A surface that mixes charged groups with nonpolar ones poses a double problem: a binder must cover the greasy side chains without leaving nearby charges and backbone groups stripped of water and unpaired. The site on this target, an HTH marR-type domain-containing protein, was such a surface, with carboxylates and arginines lying among aromatic and aliphatic residues.

The target sequence was: MTVDDPTAAQDDQEGPHPTRALDDTVHQRVRLGVLTIAHEADRVDFGFLKEQLAVTDGNLSRHLRVLEDSGLITVEKGYAGRRPRTWVALTREGAHALDAELRALRALVRRLETPRDGT

The starting minibinder, 94 residues long, was: SNAERAERLLEAGAERRVSLSDEQHINTLRDLAFADLEEVGEYFADLGERGVRILERARDEDRDREVRETARDVLREVRRERRRQRRRGGHRRR

Here is the predicted structure of the unmutated complex.
Amino acid sequence: MTVDDPTAAQDDQEGPHPTRALDDTVHQRVRLGVLTIAHEADRVDFGFLKEQLAVTDGNLSRHLRVLEDSGLITVEKGYAGRRPRTWVALTREGAHALDAELRALRALVRRLETPRDGT
Amino acid sequence: SNAERAERLLEAGAERRVSLSDEQHINTLRDLAFADLEEVGEYFADLGERGVRILERARDEDRDREVRETARDVLREVRRERRRQRRRGGHRRR
Repeated sequence: MTVDDPTAAQDDQEGPHPTRALDDTVHQRVRLGVLTIAHEADRVDFGFLKEQLAVTDGNLSRHLRVLEDSGLITVEKGYAGRRPRTWVALTREGAHALDAELRALRALVRRLETPRDGT
Repeated sequence: SNAERAERLLEAGAERRVSLSDEQHINTLRDLAFADLEEVGEYFADLGERGVRILERARDEDRDREVRETARDVLREVRRERRRQRRRGGHRRR
């Protein structure tokens, strides 16, 4: 019966990789675009999102549904003057999820931009 | 650039493609260096009294000197634009 043996590998020396903090709901090209555009305004029109992201109605609608079902945005019918609009707004949870995603991405970028340290 | 982003936000607001809070409007002033003050003035004039209140708050209370000075200049343009509108006879409602 043996109990202690220091032969275990000791190669692990870094914390979790930044990609482990990426959120699959947020980390998708269209959904990330929606969240970042909605972050800059109080609310944004569906047509504006479609034009800015260069996607089809169906594609955008599917991604908005994923975000809404996750509680990251609200989608409400409304108006701009007398013109009907579908309004998209970031929730508090959506803002927090975006901030966490940006922190993870920043950490990843910094790992690659930091010059190899000769010291 | 931040200025180009701020201008796009105001343009989208003018087209009613986005809606900006008062604080978001003040934030755009921080990024508008030598923007076309006439166009910015028209934007805030179209917000009516809300636009005037936003600009007065930024002029009087913002901690950033450049925001205060930009707000002052834009407010002057708003007043110039409102005089132009009255000269055309489009604003007699009293």

All structures and outcomes here came from a predictive model, not from measurement, and real binding may differ.

At the start, the binder's first helix rested L9 against target E40 and A12 against target F48. The following loop, binder R16 to L20, ran alongside the target loop from A41 to D45, and Q24 in the binder's second helix met target A41 and D42. Each trial was compared with the parent sequence, the best design up to that point.

## Trial 1: Lysine at position 17

With R17->K, the modelled interface was essentially unchanged, and the parent sequence was retained. Binder R17 had formed salt bridges with target D45 and E51 while sitting near the like charge of target R85. Lysine kept the E51 bridge, the backbone hydrogen bond to D45 and the packing on target F48. It lost both the D45 bridge and the close approach to R85, changes that may have cancelled.

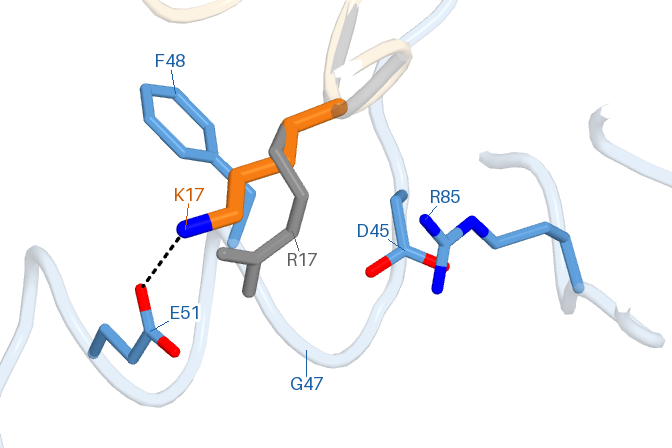
R17->K beside target D45, F48, E51 and R85, with the old side chain gray, the new one orange and target residues blue. Here and below, any dashes link polar atoms that lie close in one sampled model; a bond that most other predictions lack is treated as absent in the text.

## Trial 2: Replacing adjacent arginines

The modelled interface deteriorated with R16->D + R17->I. Binder R16 had lain against target A80, and R17 had paired with target D45 and E51. Isoleucine cannot form salt bridges, and aspartate may have been unwelcome near those acids, but the variant could not be placed reliably enough to check either explanation.

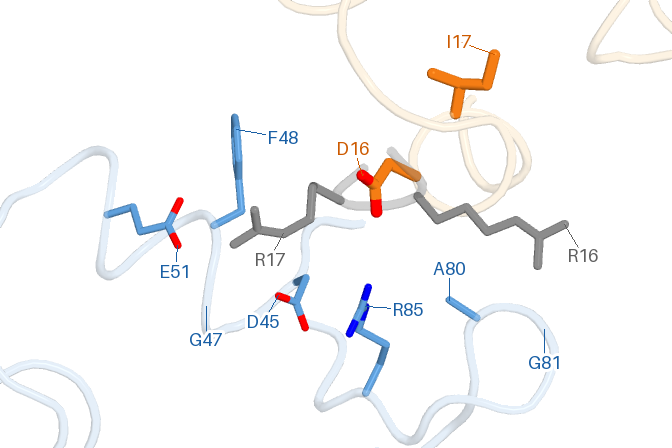
R16->D + R17->I laid onto the parent's pose, near target D45, F48, E51, A80 and R85.

## Trial 3: The flanks of the loop

E15->N + S21->E caused the modelled interface to deteriorate. Binder E15 had only grazed target R85, as had binder S21 target D42. The variant's position was uncertain, though removing an acid near an arginine and adding one near an aspartate could both have been electrostatically costly.

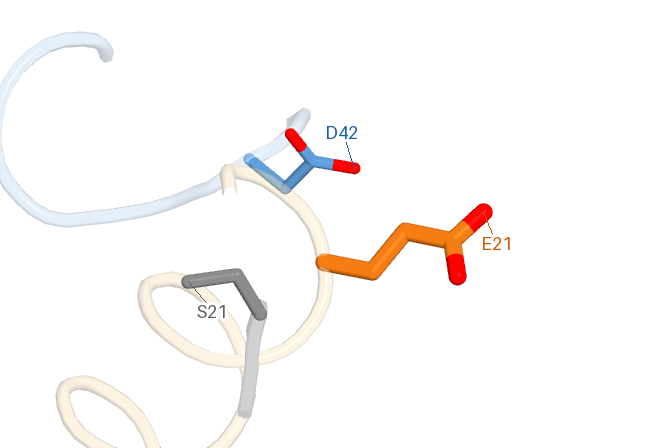
S21->E superimposed on the parent's pose, beside target D42.

## Trial 4: Asparagine and tryptophan in the loop

After R17->N + V18->W, the modelled interface deteriorated. Binder V18 had nestled against target V44 and F48, where an indole may have been too large, and asparagine lacked the charge behind the salt bridges of binder R17. No dependable arrangement emerged, and the two effects could not be separated.

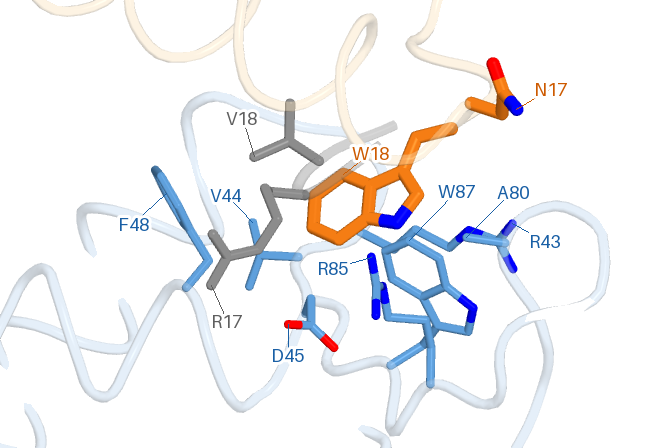
R17->N + V18->W overlaid on the parent's pose, among target V44, D45, F48 and W87.

## Trial 5: Glycine at 16, threonine at 19

R16->G + S19->T improved the modelled interface, and both mutations entered the parent sequence. Binder position 16 exchanged packing on target A80 for a hydrogen bond from its backbone to target R85. Binder T19 preserved serine's backbone pairing with target D42 and R43, added a hydrogen bond to the R43 backbone, and leaned on target W87 instead of R43. Binder L9 loosened its contact with target E40.

Glycine's flexibility may have helped orient the backbone, and the branched threonine may have favored an extended chain, but neither mutation was tested alone.

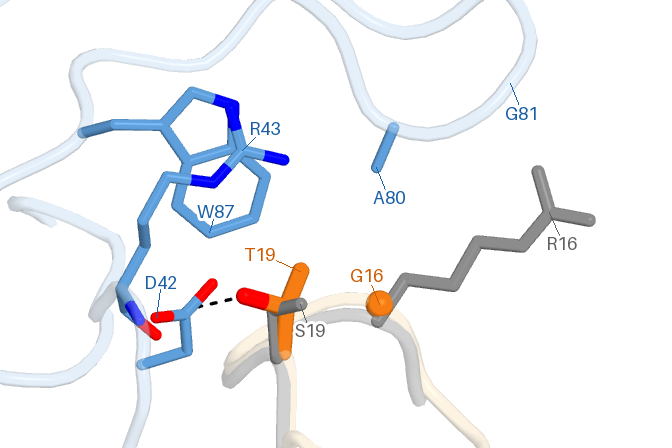
R16->G + S19->T with target D42, R43, A80, G81 and W87.

## Trial 6: Exchanging two leucines

With L9->Y + L20->R, the modelled interface deteriorated sharply. Binder L9 had only brushed target E40, whereas binder L20 had sat against target A41. The new contacts could not be trusted. Placing a charge against that alanine's methyl group was one plausible cost, although the tyrosine may also have contributed.

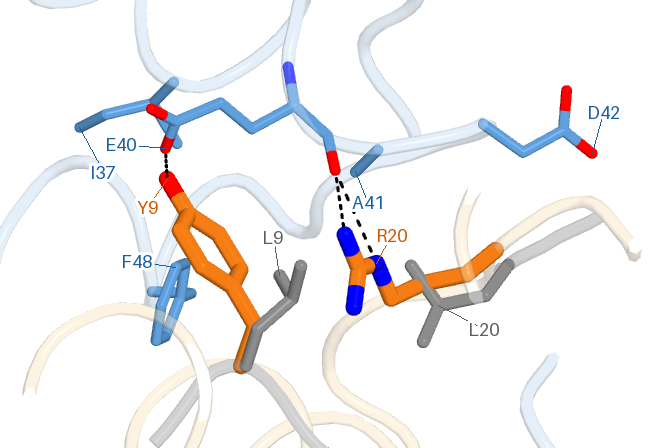
L9->Y + L20->R near target I37, E40, A41, D42 and F48.

## Trial 7: Alanine at 19, asparagine at 20

T19->A + L20->N was followed by a large deterioration of the modelled interface. Alanine lacked the hydroxyl and bulk of binder T19, which had engaged target R43 and W87, while asparagine put a polar amide where leucine had covered target A41. Either loss could have mattered, as no well-defined complex was predicted.

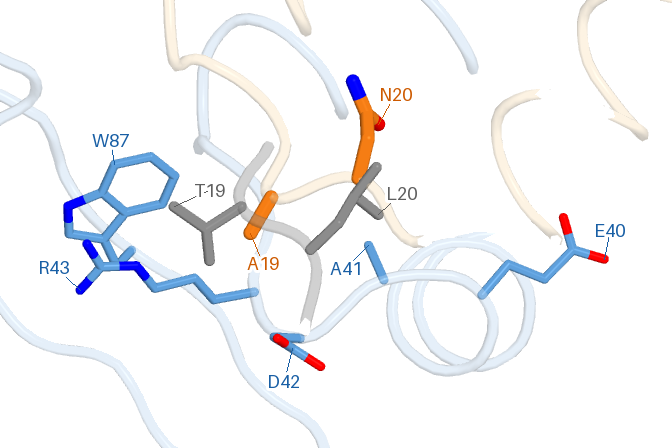
T19->A + L20->N alongside target A41, D42, R43 and W87.

## Trial 8: Tryptophan at 16, isoleucine at 19

Under G16->W + T19->I, the modelled interface deteriorated greatly. In the parent sequence, these positions had hydrogen-bonded to target R85, D42 and R43. Larger side chains might have crowded the loop out of register, but the variant's placement was too uncertain to show this.

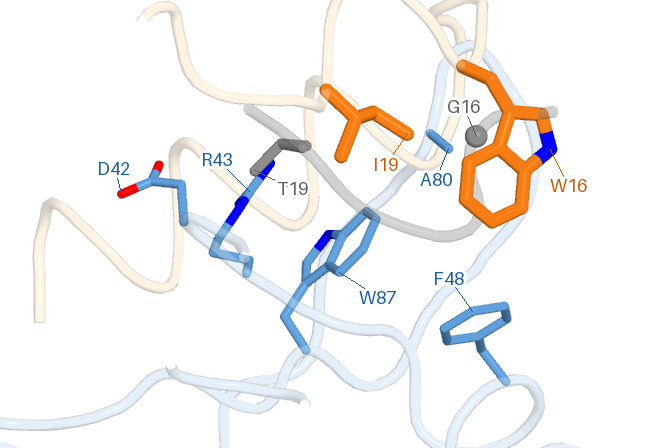
G16->W + T19->I laid onto the parent's pose, near target D42, R43, F48, A80 and W87.

## Trial 9: A ring in each of two helices

A12->Y + Q24->H made the modelled interface deteriorate severely. Binder A12 had fitted against target F48, and binder Q24 had hydrogen-bonded to the backbone of target A41 and D42. No credible binding geometry remained. Tyrosine may have needed too much room, or histidine may have lacked glutamine's reach.

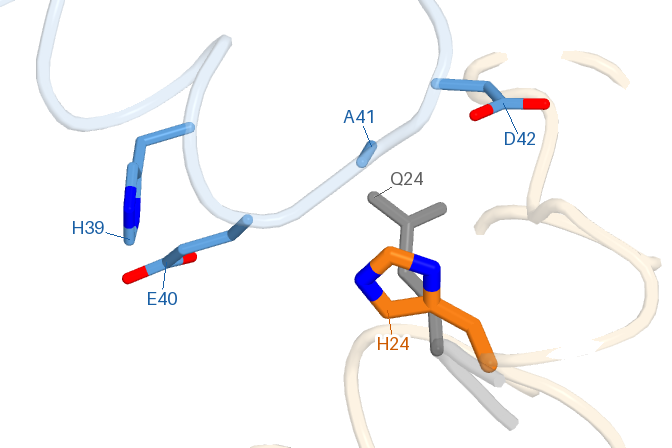
Q24->H facing target H39, E40, A41 and D42.

## Trial 10: Asparagine alone at 20

On its own, L20->N brought a steep deterioration of the modelled interface. Leucine's contact with target A41 gave way to a poorly defined complex, plausibly because an amide is costly to shield from water against a methyl group. This mutation was therefore sufficient to account for trial 7, leaving the effect of T19->A unknown.

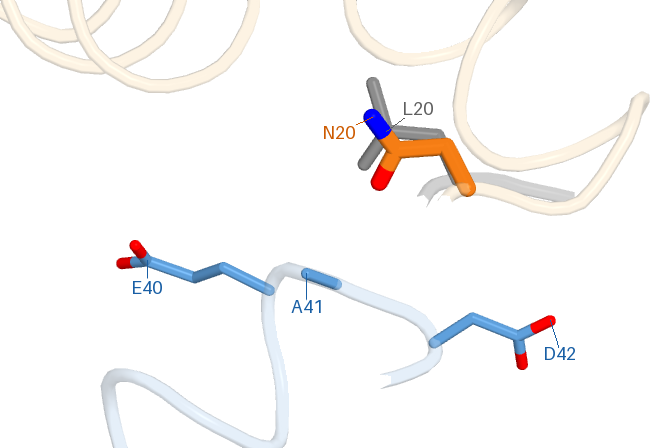
L20->N next to target E40, A41 and D42.

## Trial 11: Swapping polarity at 9 and 24

When L9->N + Q24->I was introduced, the modelled interface deteriorated heavily. Binder L9 had been marginal at target E40, but isoleucine's side chain could not replace the hydrogen bonds of binder Q24 to the target backbone. As in trial 9, this suggested a role for the glutamine, though the second mutation and an unreliable pose left it unproven.

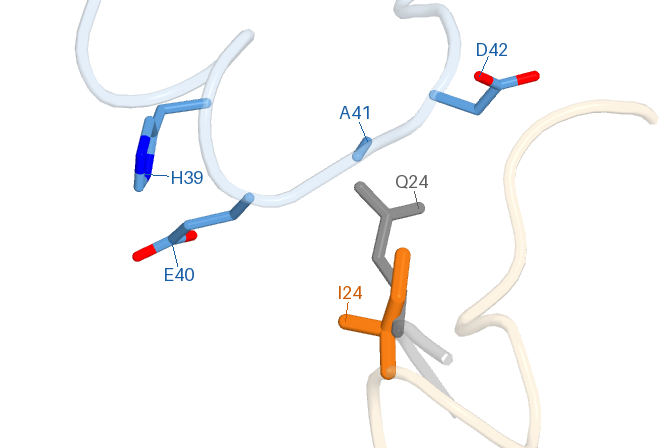
Q24->I superimposed on the parent's pose, by target H39, E40, A41 and D42.

## Trial 12: Tryptophan at position 5

R5->W improved the modelled interface and was carried forward. Binder R5, in the first helix, had made no lasting contact with the target. Tryptophan lay against target I37, F48 and Q52 and hydrogen-bonded to target E40, while binder R8 also came to rest on F48. The indole probably suited this mixed patch because it combines a broad nonpolar face with an NH donor.

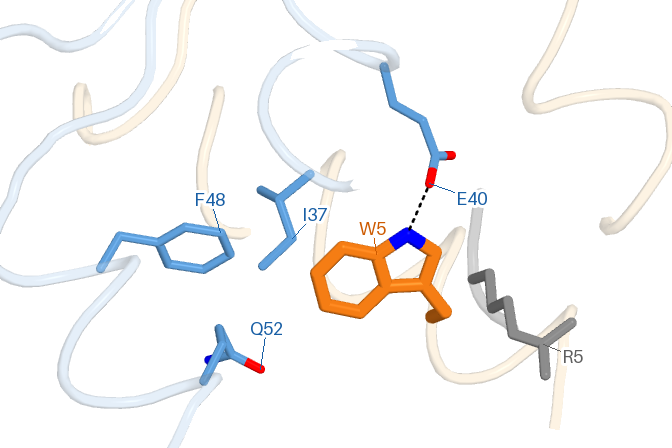
R5->W among target I37, E40, F48 and Q52.

## Trial 13: Glycine at position 20

L20->G led to a deterioration of the modelled interface. Where leucine had packed against target A41, glycine only skimmed E40, A41 and D42. Binder V18 lost target V44, and binder Q24 lost its packing on target E40 and its hydrogen bond to A41.

New contacts did not compensate, although binder L9 reached target F48, binder T19 met target W87, and binder D22 paired backbones with target E40. The leucine thus appeared to help seat its neighbors.

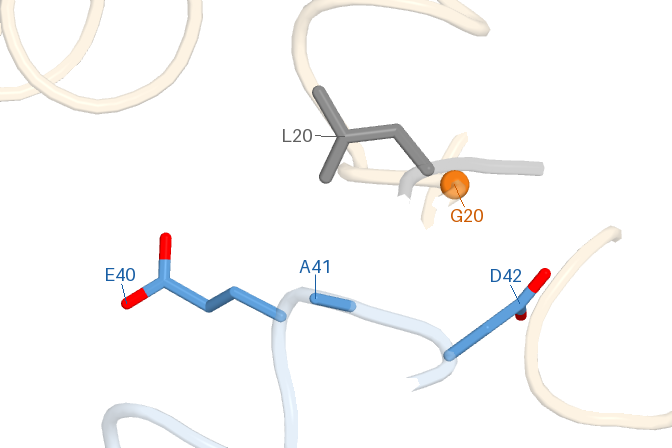
L20->G opposite target E40, A41 and D42.

## Trial 14: Two positions in the first helix

With L9->Y + E15->D, the modelled interface deteriorated. Binder L9 had packed on target E40; tyrosine also reached target I37 and A41 and hydrogen-bonded to the I37 backbone. Binder D15 kept the backbone bond to target R85. However, binder W5 lost its hydrogen bond to E40, and both W5 and binder R8 left target F48. Tyrosine may have gained its contacts at their expense, though its effect was not isolated.

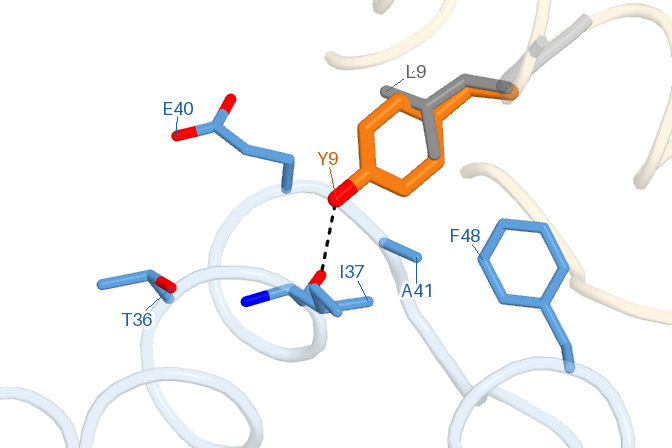
L9->Y with target T36, I37, E40, A41 and F48.

## Trial 15: Asparagine at position 18

V18->N produced a severe deterioration of the modelled interface. Valine had spanned target V44 and F48, and without it the binder had no trustworthy placement. Since asparagine is similar in size, its polarity was the likelier fault. Together with trial 4, this suggested a preference for a compact nonpolar side chain.

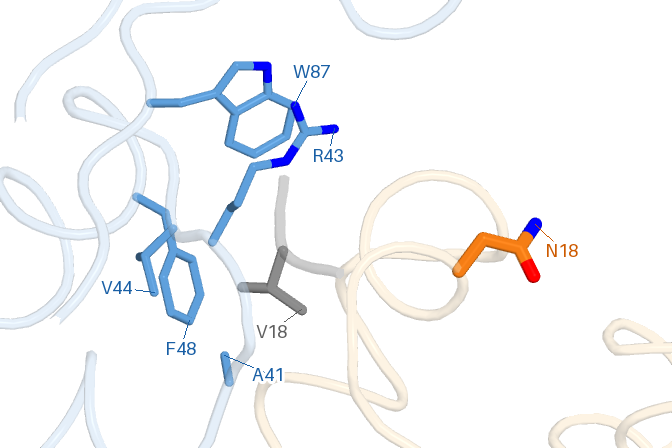
V18->N overlaid on the parent's pose, near target A41, V44, F48 and W87.

## Trial 16: Lysine at 16, valine at 19

With G16->K + T19->V, the modelled interface held roughly steady, and the parent sequence stayed in place. Binder K16 retained the backbone bond to target R85, so glycine was not required for it. Binder V19 lost threonine's extra hydrogen bond but kept the backbone pairing and packed against target D42, R43 and W87. Binder Q24 gained a hydrogen bond to D42. The contrast with trial 8 may have reflected the greater bulk of tryptophan or isoleucine.

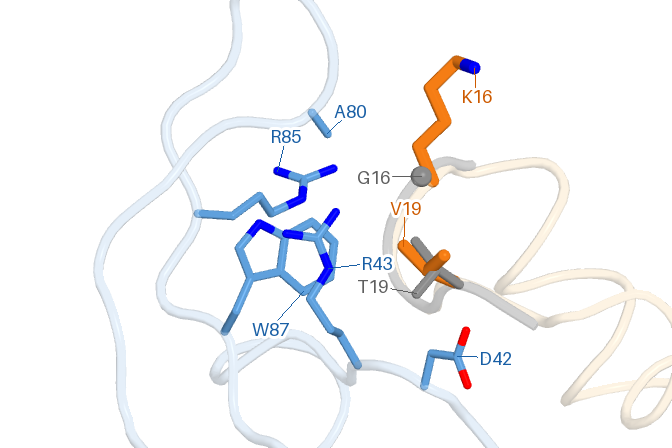
G16->K + T19->V beside target D42, R43, A80, R85 and W87.

## Trial 17: Glutamate at 19, leucine at 28

T19->E + T28->L improved the modelled interface, and both mutations were kept. Binder E19 maintained the backbone pairing with target D42 and R43, and traded threonine's extra hydrogen bond for packing and a salt bridge with R43. Binder T28 had had no steady partner, and L28 only brushed target E40. Elsewhere, binder L9 gained contact with target F48, and binder Q24 a hydrogen bond to target D42. Charge pairing offered a plausible explanation, but neither mutation could be credited separately.

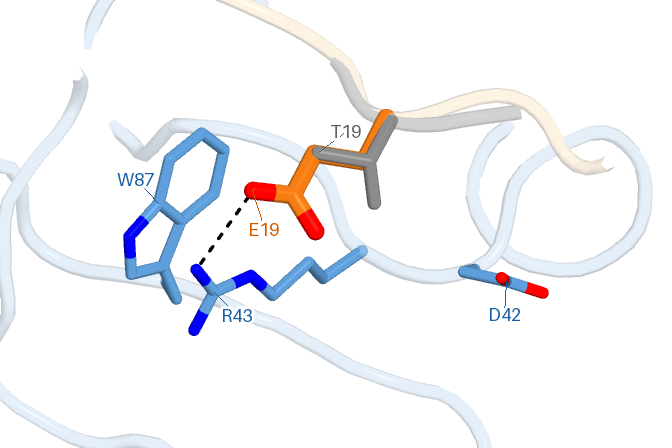
T19->E alongside target D42, R43 and W87.

## What the target wanted

The design from trial 17 was the best overall. It carried R5->W + R16->G + S19->E + T28->L, and its confidently modelled interface was greatly improved over the start.

Its sequence was: SNAEWAERLLEAGAEGRVELSDEQHINLLRDLAFADLEEVGEYFADLGERGVRILERARDEDRDREVRETARDVLREVRRERRRQRRRGGHRRR

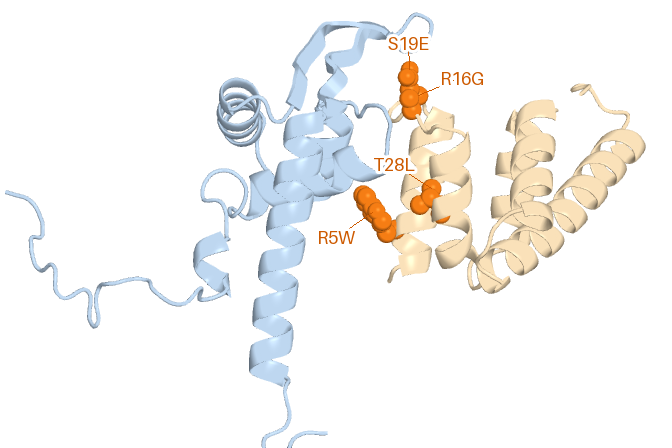
The whole final complex, with the target pale blue, the binder pale orange and side chains that differ from the start as orange spheres.

The predictions favored a binder loop that paired its backbone with target D42, R43 and D45. The clearest side-chain preferences were nonpolar: a compact valine at binder position 18 for target V44 and F48, and leucine at 20 for target A41. Around them, arginine or lysine at binder position 17 complemented target E51, and glutamate at 19 complemented target R43, although threonine and valine were also accommodated there. Binder position 16 accepted glycine or lysine.

In the helices, the predictions favored tryptophan at binder position 5, covering target F48 together with binder R8, L9 and A12, and probably glutamine at 24 to bond with the target loop. They disfavored polar replacements at binder positions 18 and 20, and removal of the side chain at 20. Less certainly, because the evidence came from paired mutations, they argued against losing the charge at 17 or placing large aromatic rings at 9, 12, 16 or 18.